Designing a minibinder for 3-isopropylmalate dehydratase

The target is bacterial 3-isopropylmalate dehydratase, an enzyme of leucine biosynthesis.

Its sequence, which may be only part of the enzyme: MATISGFAYVVGDNIDTDQIIPAQYLMLLPTVPEEYRKLGSHALSGLPEELYPVRFVSPGEETTRYPILIAGRNFGCGSSREHAPIALAAAGCRIVIAESYARIFFRNAVSTGALYPYECAQRLCETIRTGDPVQIDLQDESLRSGGALHPLKPLGEARPVIEAGGLFQYARRAGMVPTP

The starting binder, 71 residues long: QSLFEFLRSMTEEEFAEFLSGIIEFFDEKGLDFDYDDIFEALELTVFSSEEDIKHFRSMYKKVKKKVEKKR

Computed backbone of the complex, before any changes:
Amino acid sequence: MATISGFAYVVGDNIDTDQIIPAQYLMLLPTVPEEYRKLGSHALSGLPEELYPVRFVSPGEETTRYPILIAGRNFGCGSSREHAPIALAAAGCRIVIAESYARIFFRNAVSTGALYPYECAQRLCETIRTGDPVQIDLQDESLRSGGALHPLKPLGEARPVIEAGGLFQYARRAGMVPTP
Amino acid sequence: QSLFEFLRSMTEEEFAEFLSGIIEFFDEKGLDFDYDDIFEALELTVFSSEEDIKHFRSMYKKVKKKVEKKR
């Protein structure tokens, strides 16, 4: 059981994987701590500055001030890019609430264990603003903002995979690979 | 003896069986992953060097079509 409170960063529809993590950073190895931090420092750096003058990660910093990301439809569209959910997690954002996801992004978030890709049927990106305080209740799978409660689509069987740290770690717990 | 050294010792056939076992496990749970999901998760959450990634990527290319057909 966990309650996560923090400030939301809000993006619109059709945020693609190049906006989440530009292709020039895909050679970084997330298992190497210095490269993981660098990956996080560039999370959402592909967003156009004229539409997003408040940056997800401030210049000169390696982590975000926004542990919770709110998005519209089709979040994570474009090409497959497992670095995208990892970059968000490396920046300190392990919870995304989107109206909908590109299927590949959802699967990558679960398979790598990087973050919780929650879906909310309500269009939160038009009512919650960047900098608004929000609270996520992982026991109830709900978001609270401004006194309003928003149920999230349960993650179901994907959730233990995320909490184990991804497909490999979950399979390891099930005895499918040798443990140390 | 590290888990990475265990993975490095696998033959192509052992690696194919490893991937197949993981896919079958997740199919039983109703989770819709493909072999690319499994391999890419290994690349980004387990392997810590470009040398390991190149080795296993080459091995994966050799076995991918075979394991997908058997599914």
């Amino acid at each position: 059981m966990a309650t996560i409170s923090g400030f939301a960063y809000v993006v619109g529809d059709n945020i693609d994987t190049d906006q989440i993590i530009p292709a020039q950073y895909l050679m970084l190895l997330p298992t190497v701590p210095e490269e993981y931090r660098k990956l996080g420092s560039h999370a959402l750096s592909g967003l156009p500055e004229e539409l997003y003058p408040v940056r997800f990660v401030s210049p000169g910093e390696e982590t975000t001030r926004y542990p919770i990301l709110i998005a519209g439809r089709n979040f994570g569209c474009g090409s497959s890019r497992e670095h995208a959910p990892i970059a968000l997690a490396a920046a300190g954002c392990r919870i995304v609430i989107a109206e909908s996801y590109a299927r590949i992004f959802f699967r990558n978030a679960v398979s790598t264990g990087a973050l919780y890709p929650y879906e909310c049927a309500q269009r939160l990106c038009e009512t919650i603003r960047t900098g608004d305080p929000v609270q996520i209740d992982l026991q109830d799978e709900s978001l609270r903002s401004g006194g309003a409660l928003h149920p999230l689509k349960p993650l179901g069987e994907a959730r233990p995979v995320i909490e184990a740290g991804g497909l490999f770690q979950y399979a390891r717990r099930a005895g499918m690979v040798p443990t140390p | 003896q590290s888990l990475f050294e265990f993975l490095r010792s696998m033959t192509e056939e052992e690696f194919a069986e490893f991937l197949s076992g993981i896919i079958e496990f997740f199919d039983e749970k109703g989770l819709d992953f493909d072999y690319d999901d499994i391999f890419e998760a290994l690349e980004l959450t387990v392997f810590s060097s470009e040398e390991d990634i190149k080795h296993f990527r080459s091995m994966y290319k050799k076995v991918k079509k075979k394991v997908e057909k058997k599914r």

The site on the target includes a largely hydrophobic helical face around L167, F168 and Y170, a polar region around E82, R107 and S111, and a loop carrying L29, P30 and T31. All structures and binding effects here come from computation, not measurement. Each candidate is built on the best design so far, the working design, and compared with it.

1. The binder's L44, in helix 3, rests against the target's P30, E82, H83 and I86. Is binding worse after L44→R? Yes, it is predicted to be far worse. The arginine only grazes the target's T31, and the binder's A41 leaves the target's S111. A long, charged side chain probably fits poorly here.

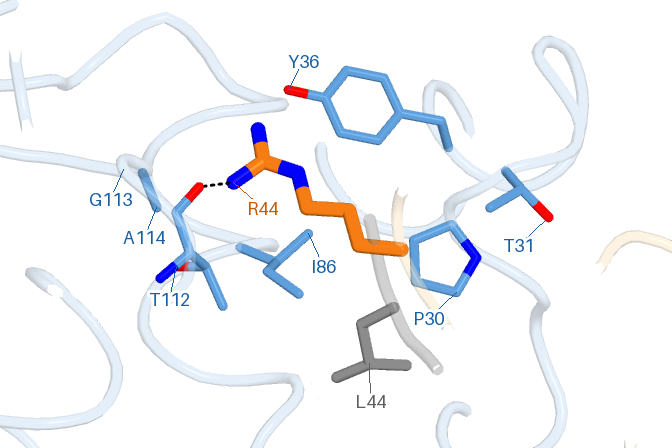
L44→R, with the old side chain gray, the new one orange, and target residues including P30, T31 and I86 blue. Dashes in these pictures mark polar contacts in a single prediction; the text goes by what most predictions agree on, which may be fewer bonds.

2. The binder's loop residue F33 lies on the target's V110, S111 and L167, while S49 brushes the target's L29. How does F33→Q/L44→G/S49→T compare with the working design? Its predicted affinity falls short. Q33 and G44 make only glancing contact, and T49 behaves like the serine. Lost hydrophobic packing may be responsible, but no single change can be blamed.

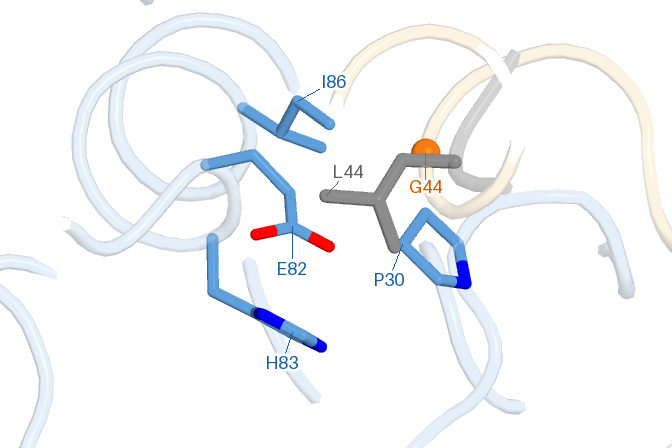
L44→G beside the target's P30, E82, H83 and I86.

3. The binder's T45 sits against the target's T112, and S20 has no lasting partner. What does S20→E/L44→A/T45→P do to the interaction? It is greatly diminished in the model. E20 stays unengaged, while A44 and P45 hardly reach the target. Proline may distort helix 3, though its effect is not isolated.

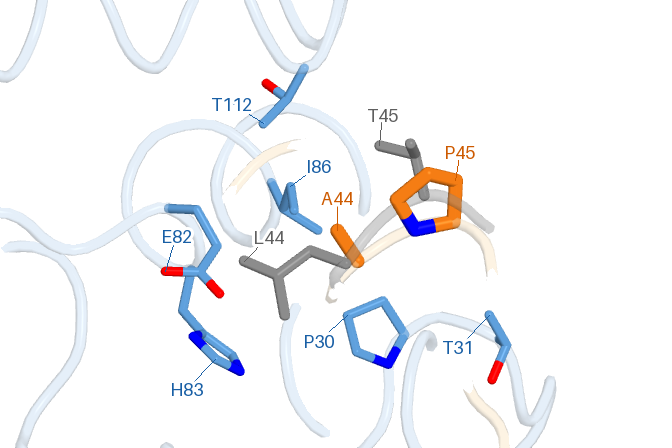
L44→A/T45→P near the target's P30, E82, I86 and T112.

4. The binder's I38 touches the target's L167, and E40 sits against the similarly charged E82. F4 has no partner, and S48 skims the target's loop. Does F4→L/I38→V/E40→N/S48→T weaken binding? No, predicted binding improves, and this becomes the working design. V38 meets the target's F168, and N40 hydrogen-bonds to E82. Relief of charge repulsion is a plausible reason, although the changes arrive together.

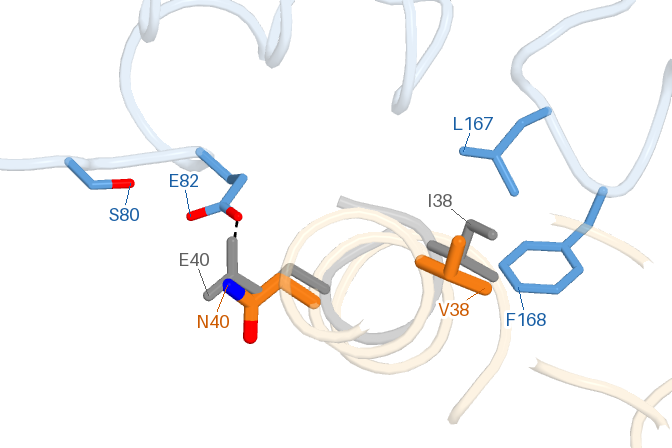
I38→V/E40→N with the target's S80, E82, L167 and F168.

5. In helix 2, the binder's F26 contacts the target's V161, L167 and Y170. How does F26→L measure up? Its computed affinity closely matches that of the working design, which stays as it is. Leucine keeps only L167, suggesting that the ring's wider reach is dispensable.

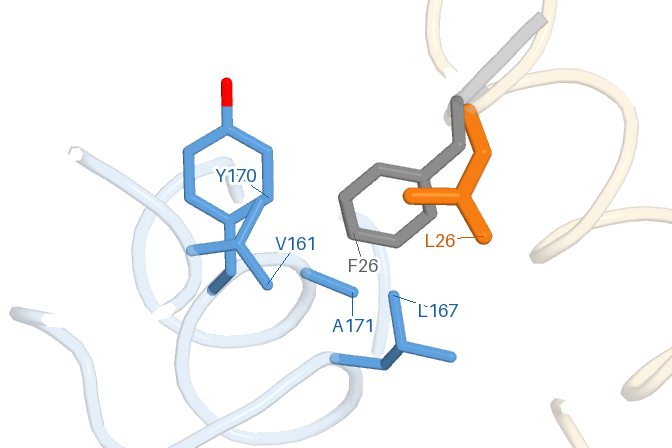
F26→L facing the target's V161, L167 and Y170.

6. Along with F26, consider the binder's L42, on the target's F168, and F47, whose backbone hydrogen-bonds to the target's T31. How does F26→K/L42→M/F47→I alter the interaction? It is predicted to weaken sharply. M42 and I47 preserve the old contacts, but K26 finds no stable partner. Placing a charge by a hydrophobic face is the likeliest cost.

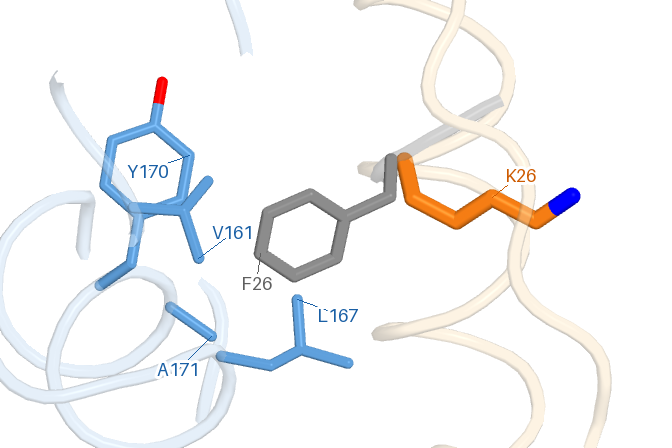
F26→K with the target's V161, L167 and Y170.

7. The binder's K29 leans on the target's Y170, F33 on S111 and L167, and I53 on the target's L29. Is K29→E/F33→N/I53→P a poorer binder? Yes, far poorer by prediction. No reliable bound arrangement emerges, so contacts cannot explain the result. Losing the aromatic ring and putting proline into helix 4 could both contribute.

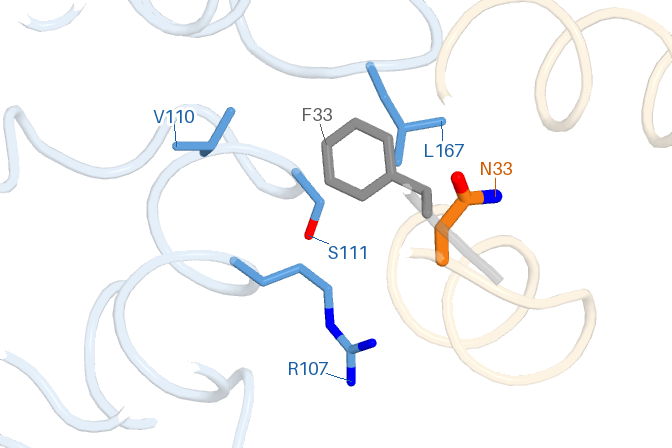
F33→N near the target's R107, V110, S111 and L167.

8. The binder's L3 and L42 both meet the target's F168, L31 lies along E157 and A158, and I53 touches the target's L29. Where does L3→F/L31→Y/L42→S/I53→L stand against the working design? Its expected affinity is far lower. This candidate also cannot be placed with confidence. One guess is that serine removes hydrophobic support from F168.

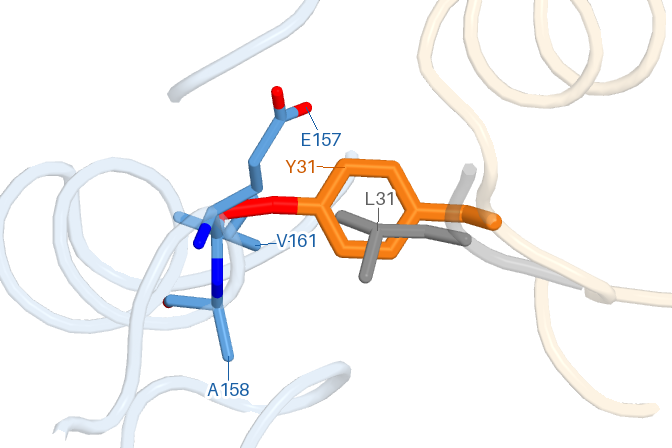
L31→Y beside the target's E157, A158 and V161.

9. Return to the binder's F26 and F33, which share the target's L167, and F47, bonded to its T31. What is the effect of F26→L/F33→Y/F47→T? The modelled interaction is diminished. Y33 adds a hydrogen bond to the backbone of the target's R107, and T47 keeps its backbone bond, but the binder's A41 loses S111 and L167. The new bond may not repay that looser packing.

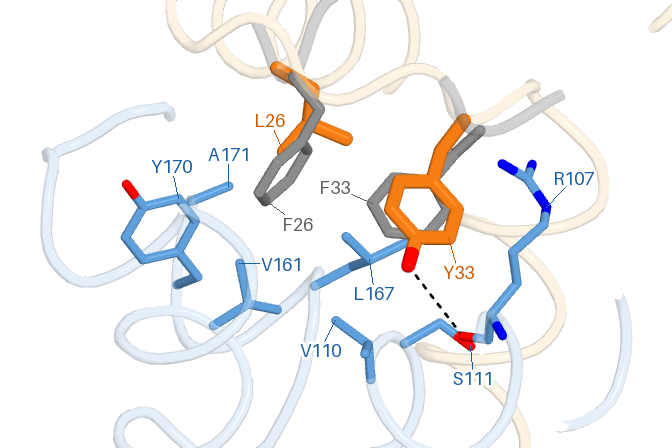
F26→L/F33→Y with the target's R107, S111, L167 and Y170.

10. The binder's A41, in helix 3, nestles against the target's S111, L167 and F168. Does binding suffer with A41→K? Yes, the predicted loss is large. Lysine forms a salt bridge with the target's E82 and hydrogen bonds to N108 and S111, yet the binder's F26, L31 and I53 all lose contacts. Its bulk probably disturbs the fit of the surrounding interface.

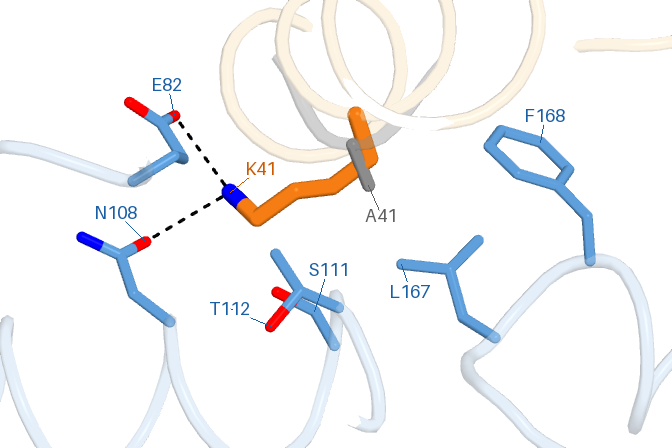
A41→K among the target's E82, N108, S111 and F168.

11. The binder's F18 rests on the target's F168 and V177, L31 on E157 and A158, and both F33 and A41 on S111 and L167. How does F18→Y/L31→N/F33→I/A41→I compare? It falls far short in predicted affinity. Y18 keeps its partners, N31 disengages, I33 moves to the target's R107, and I41 trades L167 for T112. Crowding at position 41 may again contribute.

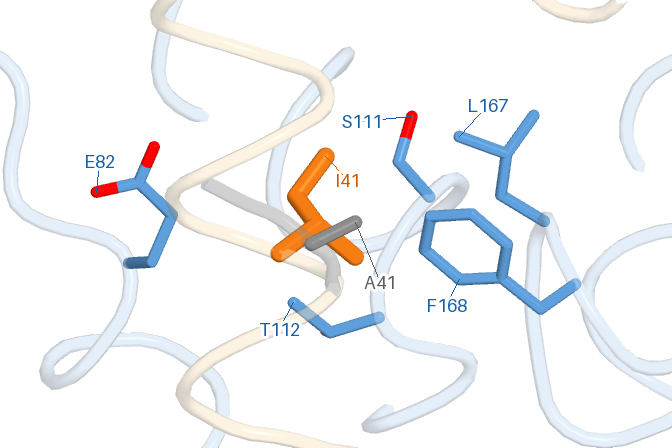
A41→I among the target's S111, T112, L167 and F168.

12. The binder's L3, F18 and A41 all touch the target's F168, while E50 skims its M27 and L29. What happens with L3→F/F18→Y/A41→G/E50→D? The computed interaction is much weaker. F3 keeps its contacts and Y18 hydrogen-bonds to the backbone of the target's M176, but G41 scarcely reaches F168. Alanine's methyl group may fill a space that glycine leaves empty.

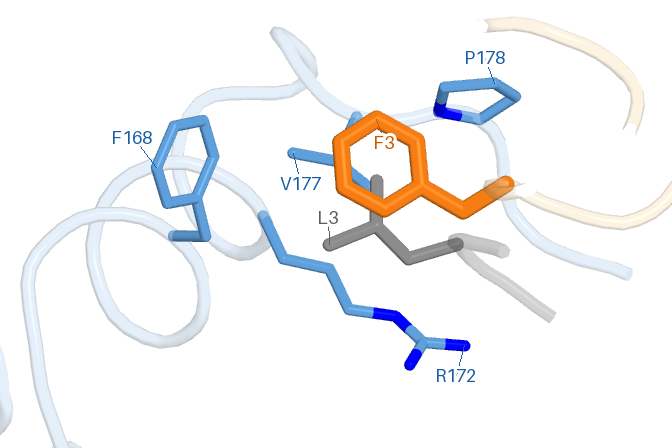
L3→F near the target's F168, R172, V177 and P178.

13. The binder's V38 joins A41 on the target's F168, whereas T48 and S49 make little or no contact. Is V38→A/A41→L/T48→A/S49→E worse than the working design? Yes, it is expected to bind far worse. Its placement is too uncertain to read contacts from, though the result fits a shortage of room at position 41.

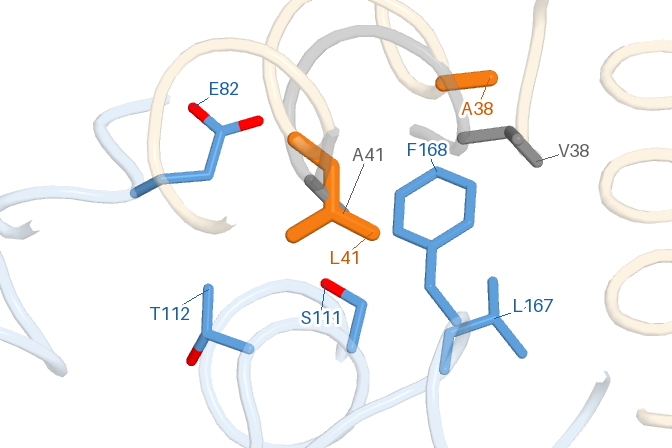
V38→A/A41→L with the target's S111, T112, L167 and F168.

14. The binder's L44 still lies against the target's P30, E82, H83 and I86. How does L44→G fare alone? It outperforms the working design in predicted affinity and is carried forward. G44 makes only light contact, but the binder's I22 now meets the target's F168, and F33 and D37 settle against R107. Removing the side chain may let the binder seat better. The earlier losses with glycine or alanine here may therefore reflect the accompanying changes or the different background.

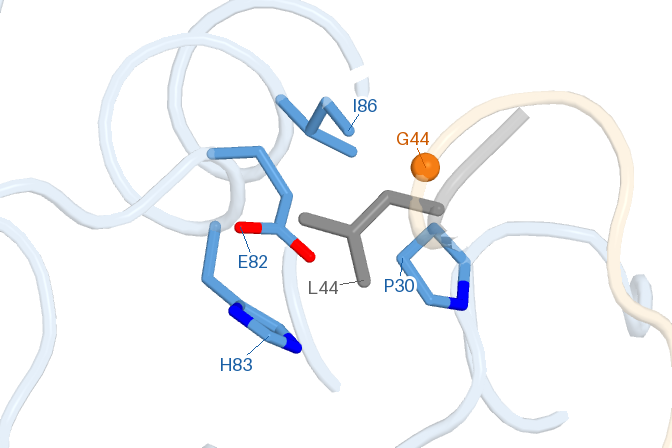
L44→G with the target's P30, E82, H83 and I86.

15. In helix 3, the binder's D37 forms a salt bridge with the target's R107 and a backbone hydrogen bond with S111. How does D37→E affect the interaction? It is diminished, by prediction. E37 keeps the salt bridge but loses the S111 bond, and the binder's D34 loses its own bridge to R107. The longer side chain seems to upset this arrangement despite having the same charge.

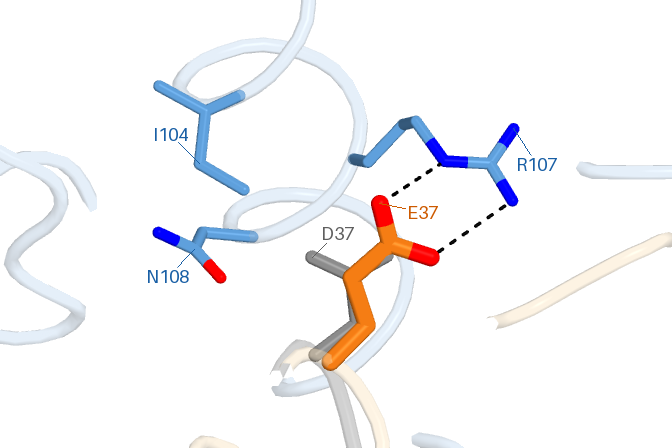
D37→E beside the target's I104, R107 and N108.

16. With the binder's D37 still paired to the target's R107, is binding worse after D37→K? Yes, far worse in the model. Lysine hydrogen-bonds to the target's S80 and still touches R107, but its position no longer supplies a salt bridge. Putting like charges together probably explains why this costs more than glutamate.

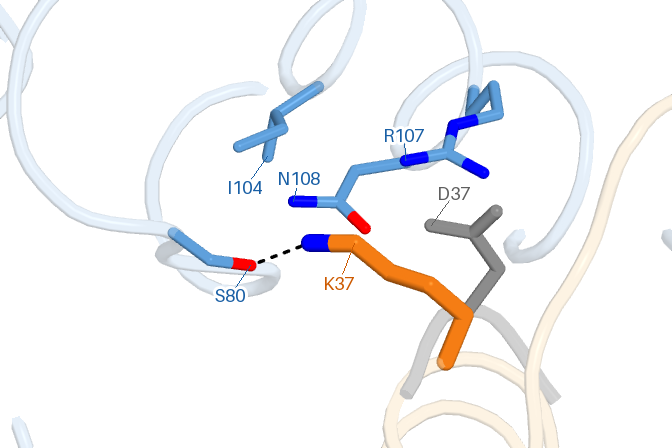
D37→K beside the target's S80, I104, R107 and N108.

17. The binder's F26 covers the target's V161, L167 and Y170, F33 spans R107, V110, S111 and L167, and E50 touches the target's L29. How does F26→L/F33→L/E50→K compare? Its predicted affinity is higher, and it becomes the working design. L26 only brushes L167, L33 keeps R107, K50 keeps L29, and the binder's L31 shifts from the target's A158 to V161. These sparser contacts do not explain the gain. F26→L alone makes little difference in an earlier background, but credit here cannot be assigned.

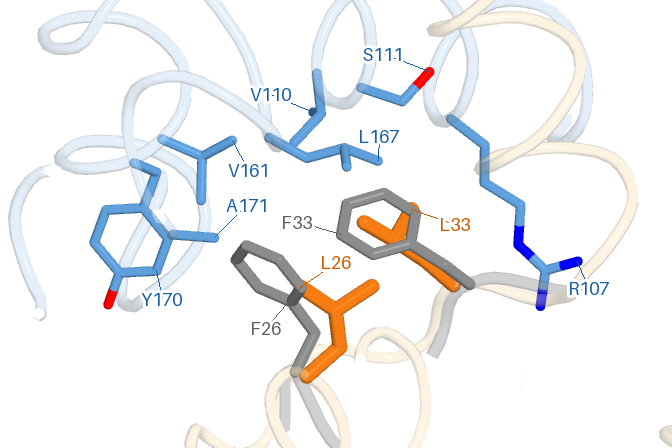
F26→L/F33→L with the target's R107, S111, V161, L167 and Y170.

This last candidate is the best overall and is predicted to bind far better than the start. It carries F4→L/F26→L/F33→L/I38→V/E40→N/L44→G/S48→T/E50→K.

Its sequence: QSLLEFLRSMTEEEFAEFLSGIIEFLDEKGLDLDYDDVFNALEGTVFTSKEDIKHFRSMYKKVKKKVEKKR

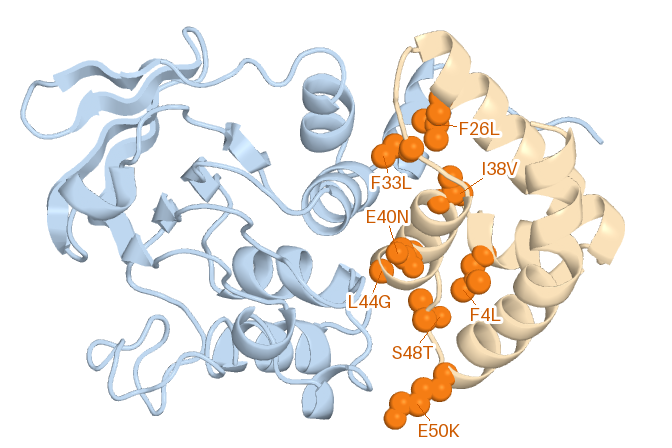
The final complex, with the target pale blue, the binder pale orange, and side chains that differ from the start as orange spheres.

What, then, does this target want? The predictions favor hydrophobic side chains around its F168, supplied by the binder's L3, F18, I22, V38, L42 and V46, with F25 covering the target's Y170. They favor alanine at binder position 41: every candidate with a larger or smaller residue there does far worse, although only lysine is tested alone. Leucine suffices at binder positions 26 and 33.

In the polar region, they favor aspartate at binder position 37, joining D34 against the target's R107, and probably a neutral hydrogen-bonding residue such as asparagine at position 40, beside the target's E82. Glycine suits binder position 44 in this setting, while position 47 holds the target's T31 through its backbone. They argue against positive charges at binder positions 37, 41 and 44 and, less certainly, against lysine at 26, polar amides at 33 and proline within the helices.